# Designing a minibinder for a Loktanella cupin protein

The target is a cupin type-2 domain-containing protein from Loktanella, possibly just one domain of it.

Target sequence: MDFLTQAVATVANADHAPLEAFDDPRHGTVQWRTLFSGDRTQTSSLTLGVAEFGPAGTLHSHRHSPCEFYFCLSGQGIVTIDGIDHDLRPGVALYIPADAEHCVVAGEDGLRFLYGFPQDRFSDVDYRFSAEADPVLQAAVAI

Starting binder sequence: QPFEELSKSEKNRELIREAARKHQKLSEIAKANGGDWTPEILAAFRAVQRTELAKMRAVRAEQ

The two are predicted to dock like this:
């Protein structure tokens, strides 16, 4: 490990972080801003971001090996974790265990929450979306 | 309990759950079809989002 990669005191402001999105509507409509991730900031051991959902926005069912936390900043929604629904509203924290299947649906006011992993960087997290067999062959059907 | 007898807050939560179930059903259908999302399927997803949002807003506006 190189001395020059040691983590340092870091300040991030969500208002100044770029808004990002999946380049694939099959994953949901959520957007996010990255605050701490070792590939963008001189930080380690944890990541931090802000998830932003428009009205009735979604993050589709998925899992990943690291555990994760959410902490709600504004709006409201439902987070389903291993088939159990949890209300998310300002001040509520959720702990999502390793490999737990989860999804999010926002209410009519949208939803914003902090999220993070006990990982050096977000790129170390491999998101596995439950509905996808192969991204190029995906299809959906009417309701 | 019938939906009509729920409080506004309870109705809102139930509508969000319904939206989640519909999105999950769309995802299951896509997976069963080899994961191929056609333009019609993407349009259905967006239509569900608009419809469920309209229901949530209607409940909020009730007297």

All structures and binding outcomes here are computed predictions, not measurements.

## 1. Positions 13, 16 and 31

Problem: Binder Arg13 forms a salt bridge with target Asp87, Ile16 packs against target Ile78, Val105 and Gly107, and Lys31 rests on target Ala131. What do Arg13Glu, Ile16Leu and Lys31Glu do together?

Solution: The modelled interface deteriorates sharply, and the starting design remains the reference. No reliable pose emerges. Putting a negative charge opposite target Asp87 is a plausible cause, though the substitutions are not tested separately.

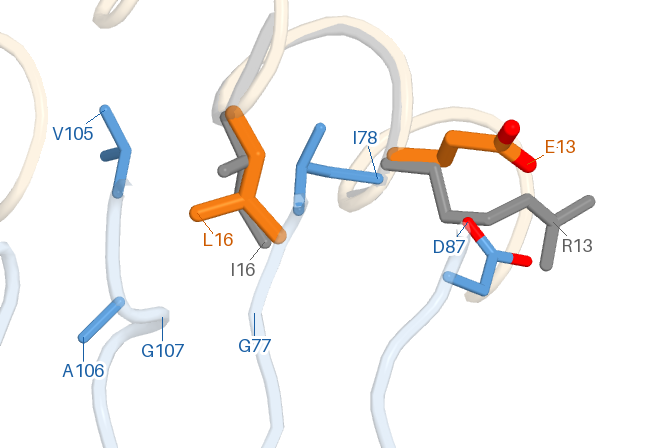
Ile16Leu and Arg13Glu overlaid on the reference pose near target Ile78, Asp87 and Val105, with old side chains gray, new ones orange and target residues blue. These views use one predicted model apiece and draw its polar contacts as dashes; the description keeps to bonds found in a majority of the models.

## 2. Positions 16, 38 and 41

Problem: Binder Ile16 covers target Ile78, Val105 and Gly107, while binder Thr38 and Ile41 make no lasting target contact. How does a design with Ile16Val, Thr38Ile and Ile41Val fare?

Solution: It is computed to be strongly unfavorable, so the reference stands. The binder cannot be placed with confidence, and the contacts do not reveal which substitution is responsible.

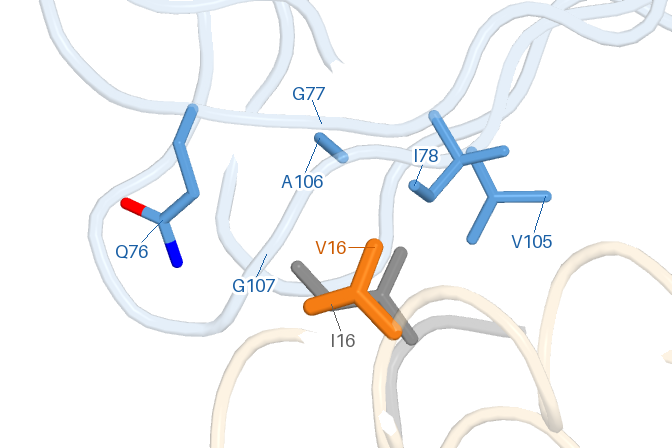
Ile16Val beside target Ile78, Val105 and Gly107.

## 3. Positions 12 and 60

Problem: Binder Asn12 hydrogen-bonds to target Glu108, and binder Arg60 forms salt bridges with target Glu108 and Asp109. What follows from Asn12Phe and Arg60Leu?

Solution: The modelled interface deteriorates greatly, and both are dropped. The pose becomes uncertain. Neither hydrophobic side chain can hydrogen-bond or offset charge, which probably leaves this acidic target loop without suitable partners.

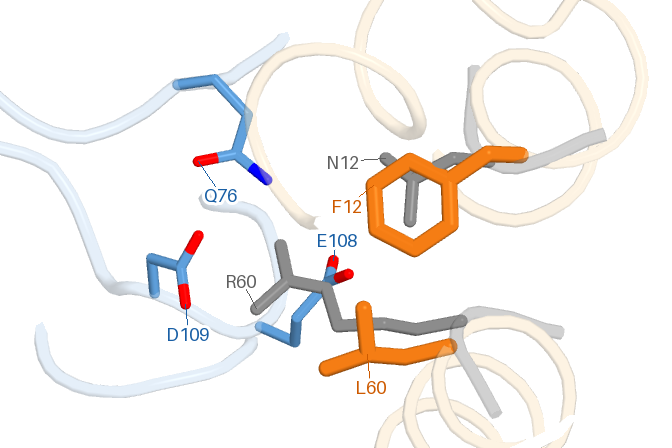
Arg60Leu and Asn12Phe overlaid on the reference pose near target Glu108 and Asp109.

## 4. Position 56

Problem: Met56, on the binder's second helix, lies against target Gly107 and Glu108. What is the effect of Met56Asp?

Solution: This substitution is computed to be unfavorable and is not kept. No dependable pose is found. Aspartate probably offers too little packing surface, and its charge may repel target Glu108.

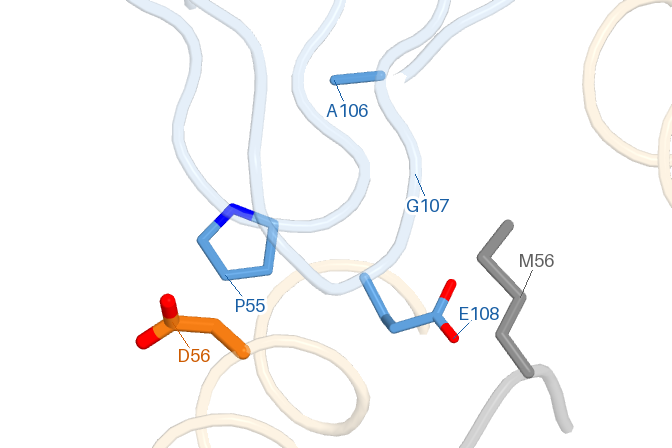
Met56Asp overlaid on the reference pose near target Gly107 and Glu108.

## 5. Positions 27, 35 and 38

Problem: Binder Ser27 grazes target His60 and Ala131, Gly35 in the binder's loop brushes target Arg26, and binder Thr38 has no steady partner. What happens with Ser27Leu, Gly35Trp and Thr38His?

Solution: The modelled interface deteriorates, leaving the reference in place. The binder's position is unresolved. Added bulk might crowd the target, or losing glycine might strain the loop.

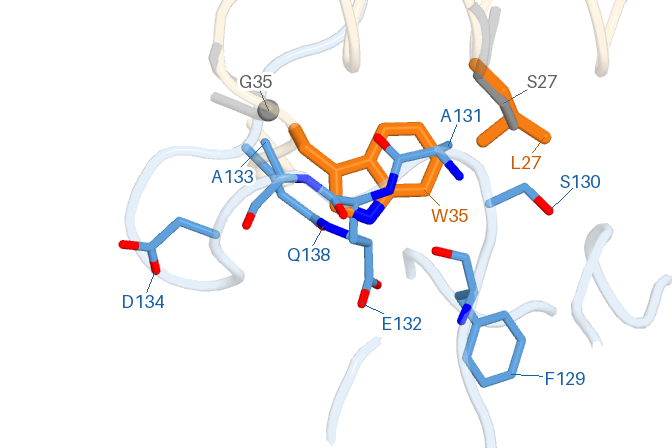
Gly35Trp and Ser27Leu overlaid on the reference pose near target Ser130, Ala131 and Glu132.

## 6. Positions 20 and 26

Problem: On the binder's first helix, Ala20 touches target Val105, while Leu26 makes no persistent target contact. How do Ala20Ile and Leu26Ser perform?

Solution: The pair is computed to be highly unfavorable and is discarded. There is no trustworthy pose. Isoleucine may be too large here, or serine may weaken the binder's own helix packing.

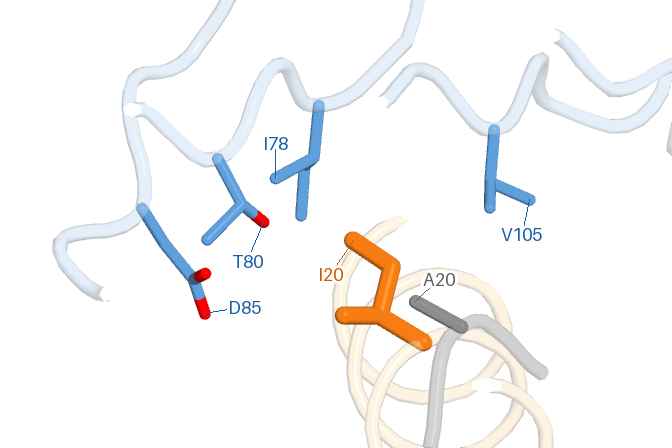
Ala20Ile beside target Ile78, Thr80 and Val105.

## 7. Positions 34, 36 and 60

Problem: Binder loop residues Gly34 and Asp36 have no steady target contacts, whereas binder Arg60 pairs with target Glu108 and Asp109. What comes of Gly34Phe, Asp36Glu and Arg60Leu?

Solution: The modelled interface deteriorates badly, and the reference is retained. Docking is again uncertain. Arg60Leu also appears in design 3, which casts suspicion on the loss of its salt bridges, although the loop substitutions could contribute.

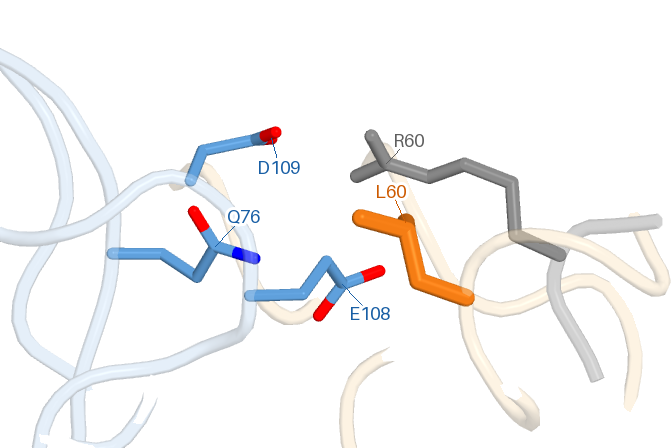
Arg60Leu overlaid on the reference pose near target Glu108 and Asp109.

## 8. Positions 13, 26 and 49

Problem: Binder Arg13 pairs with target Asp87, binder Leu26 lacks a steady partner, and binder Gln49 hydrogen-bonds to the backbone of target Pro55 and Ala56. What results from Arg13Ala, Leu26Gly and Gln49Leu?

Solution: The combination is computed to be very unfavorable and is set aside. No convincing pose appears. Alanine and leucine cannot make those polar contacts, and glycine tends to destabilize helices, so any of the three could be the cause.

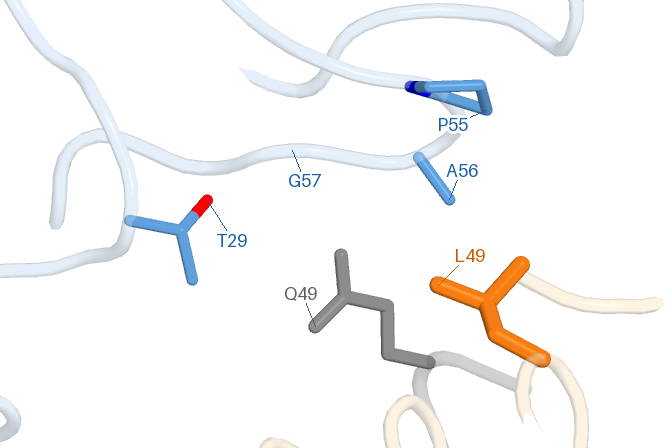
Gln49Leu overlaid on the reference pose near target Pro55 and Ala56.

## 9. Positions 33 and 36

Problem: Neither Asn33, at the end of the binder's first helix, nor Asp36, in its loop, holds a target contact. What do Asn33Tyr and Asp36Glu change?

Solution: The modelled interface deteriorates, so neither is adopted. The pose is unreliable, and direct contacts do not explain why.

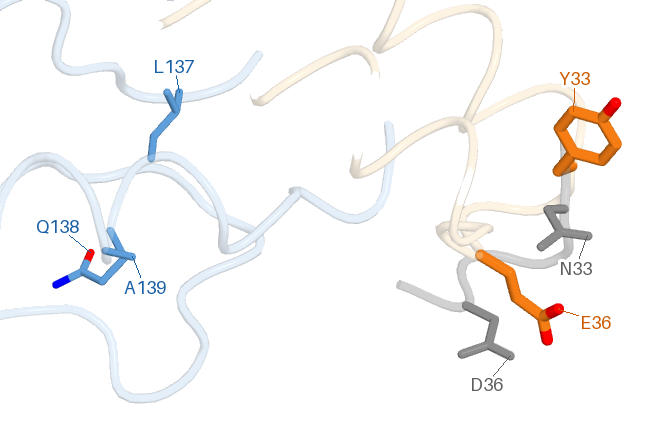
Asp36Glu and Asn33Tyr with target Leu137, Gln138 and Ala139.

## 10. Positions 16, 52 and 56

Problem: Binder Ile16 sits on target Ile78, Val105 and Gly107, binder Glu52 has no stable target contact, and binder Met56 meets target Gly107 and Glu108. How do Ile16Thr, Glu52Leu and Met56Tyr fare?

Solution: The modelled interface improves greatly, and this design becomes the reference. The pose shifts. Binder Thr16 keeps target Ile78 and Val105, while binder Leu52 reaches target Ala56. Binder Tyr56 packs against target Ala56, Gly107 and Glu108 and hydrogen-bonds to the backbone of target Ala106.

Elsewhere, binder Asn12 now packs against target Glu108, binder Leu53 and Arg60 stop doing so, and binder Arg17 loses its salt bridge to target Asp85. The new packing and backbone bond probably outweigh these losses, but no single substitution can be credited.

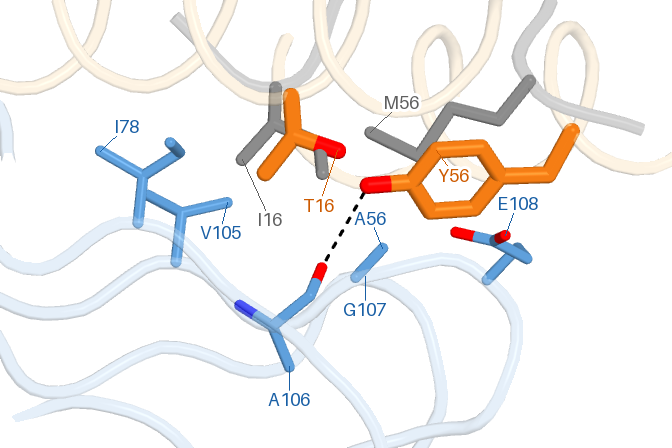
Ile16Thr and Met56Tyr among target Ala56, Ile78, Val105, Ala106, Gly107 and Glu108.

## 11. Position 45

Problem: Phe45, on the second helix of the reference, packs against target His60. What does Phe45Asp do?

Solution: It is computed to be favorable and joins the reference. Binder Asp45 hydrogen-bonds to target His60. Binder Gln24 also gains a hydrogen bond to target Thr80, while binder Ala20 loses its packing on target Ile78. Histidine can donate a hydrogen bond to a carboxylate, which apparently suits this site better than aromatic packing.

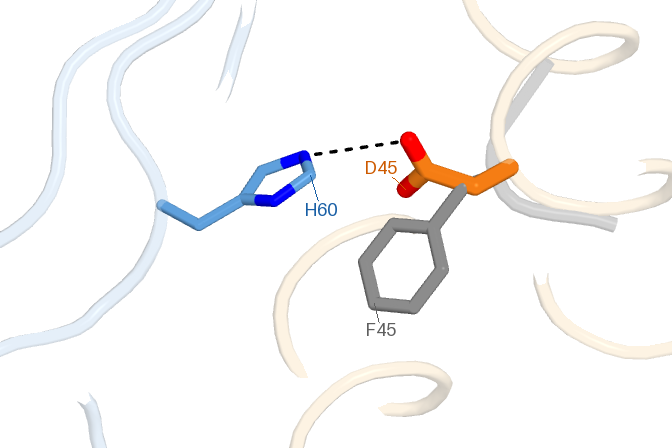
Phe45Asp beside target His60.

## 12. Position 31

Problem: Binder Lys31 now rests against target Ser130. What is the effect of Lys31Arg?

Solution: Although the charge is preserved, the modelled interface deteriorates sharply, and lysine stays. Binder Arg31 only skims target Ser130, Ala131, Glu132 and Leu137. Binder Arg13 and Gln24 lose their packing on target Asp87 and Thr80, respectively, and binder Arg21 loses a salt bridge to target Asp85. The broader arginine tip may fit poorly and unsettle the first helix.

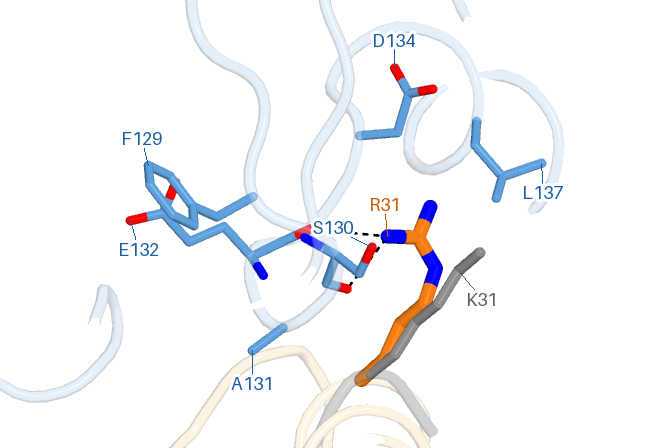
Lys31Arg near target Ser130, Ala131, Glu132 and Leu137.

## 13. Positions 20 and 23

Problem: Binder Ala20 makes only faint contact with target Thr80 and Val105, and binder His23 lies on target Thr58. What follows from Ala20Val and His23Phe?

Solution: The modelled interface improves, and both are carried into the reference. Binder Val20 packs against target Ile78 and Val105, and binder Phe23 spans target Thr58, His60 and Val105. Binder Arg17 trades its salt bridge from target Asp87 to Asp85, and binder Gln24 releases target Thr80.

Fuller coverage of the hydrophobic patch is the likely benefit of the pair. Design 6 also enlarges position 20, but its accompanying Leu26Ser prevents a clean comparison of isoleucine with valine.

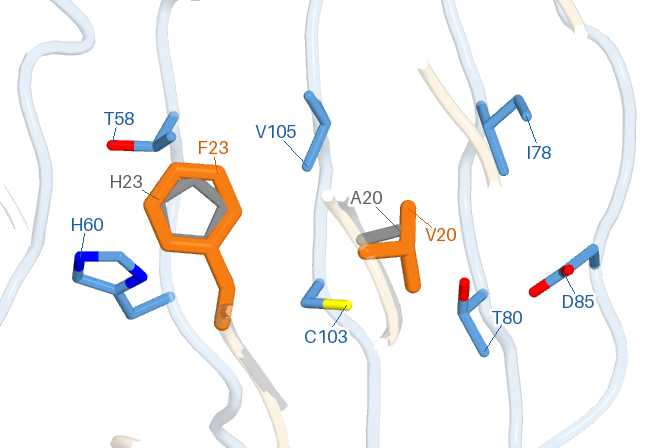
His23Phe and Ala20Val against target Thr58, His60, Ile78 and Val105.

## 14. Positions 13 and 42

Problem: Binder Arg13 forms a salt bridge with target Asp87, and binder Leu42 packs against target Pro25. How do Arg13His and Leu42Arg perform?

Solution: Together they are computed to be strongly unfavorable, and the reference holds. The pose cannot be established. Histidine is shorter than arginine and mostly neutral, so it probably pairs poorly with target Asp87. Arginine at position 42 may also be a poor match for the nonpolar proline.

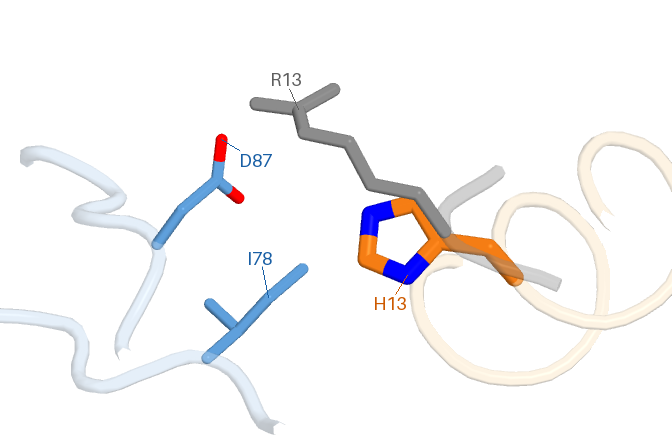
Arg13His overlaid on the reference pose near target Ile78 and Asp87.

## 15. Position 37

Problem: Trp37, in the binder's loop, packs against target Arg26 and Ala131. What happens with Trp37Glu?

Solution: The modelled interface deteriorates severely, so tryptophan is kept. No secure pose remains. Glutamate could in principle pair with target Arg26, but the broad ring seems to matter more, for packing or for supporting the loop.

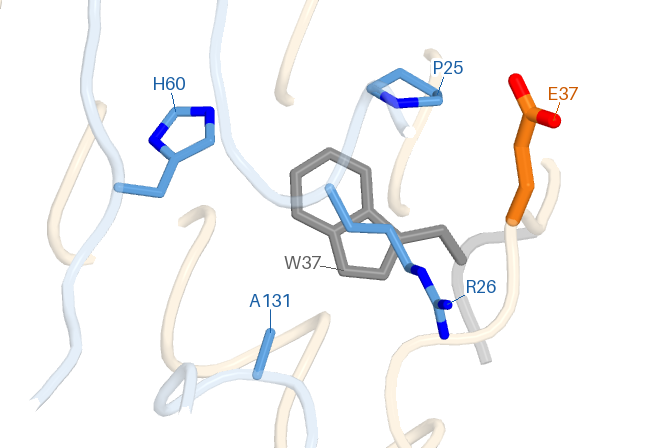
Trp37Glu overlaid on the reference pose near target Pro25, Arg26, His60 and Ala131.

## 16. Positions 16 and 56

Problem: Binder Thr16 touches target Ile78 and Val105. Binder Tyr56 covers target Pro55, Ala56, Gly107 and Glu108 and hydrogen-bonds to the backbone of target Ala106. What do Thr16Phe and Tyr56Leu do?

Solution: They are computed to be highly unfavorable and are not kept. Binder Phe16 extends its contacts to target Ala106 and Gly107, but binder Leu56 retains only target Gly107 and Glu108 and lacks the backbone bond.

Binder Ser27 and Trp37 gain some packing, yet binder Asn12 loses target Glu108 and binder Arg13 stops packing on target Asp87. Losing the tyrosine, crowding by phenylalanine, or both may explain the result.

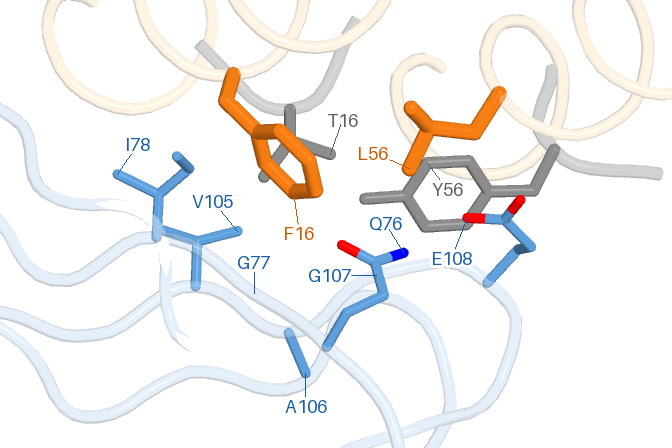
Thr16Phe and Tyr56Leu near target Ile78, Val105, Ala106, Gly107 and Glu108.

## The best design and what the predictions favor

Design 13 is the best overall, with a confidently modelled interface that is greatly improved over the start. It carries Ile16Thr, Ala20Val, His23Phe, Phe45Asp, Glu52Leu and Met56Tyr.

Final binder sequence: QPFEELSKSEKNRELTREAVRKFQKLSEIAKANGGDWTPEILAADRAVQRTLLAKYRAVRAEQ

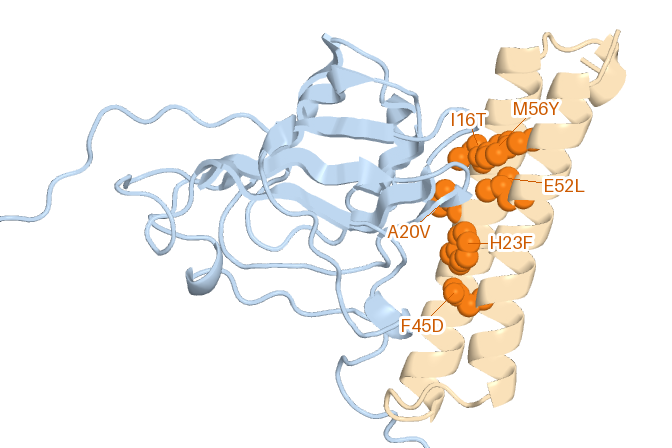
The final complex, with the target pale blue, the binder pale orange and the side chains that differ from the start as orange spheres.

On the binder's first helix, the predictions favor compact Thr16 and Val20 over target Ile78 and Val105, with aromatic Phe23 extending the coverage to target Thr58 and His60. On the second, they favor binder Leu52 against target Ala56, and binder Tyr56, which combines broad packing with a hydrogen bond to the target's Ala106 backbone. These residues arrive in groups, so their individual contributions are uncertain.

Around them, the favored design meets target acids with polar or positive side chains: binder Arg13 for Asp87, Arg17 for Asp85, Asn12 for Glu108 and Arg60 for Asp109. It also keeps binder Gln49 bonded to the target's Ala56 backbone and binder Leu42 on target Pro25. Single substitutions give the clearest support to a hydrogen-bonding aspartate at binder position 45, facing target His60, and to retaining binder Trp37 and Lys31.

The predictions disfavor aspartate at binder position 56, glutamate at 37 and arginine at 31. Less conclusively, they argue against replacing binder Arg13, Arg60 or Leu26, or adding bulk in and beside the binder's loop.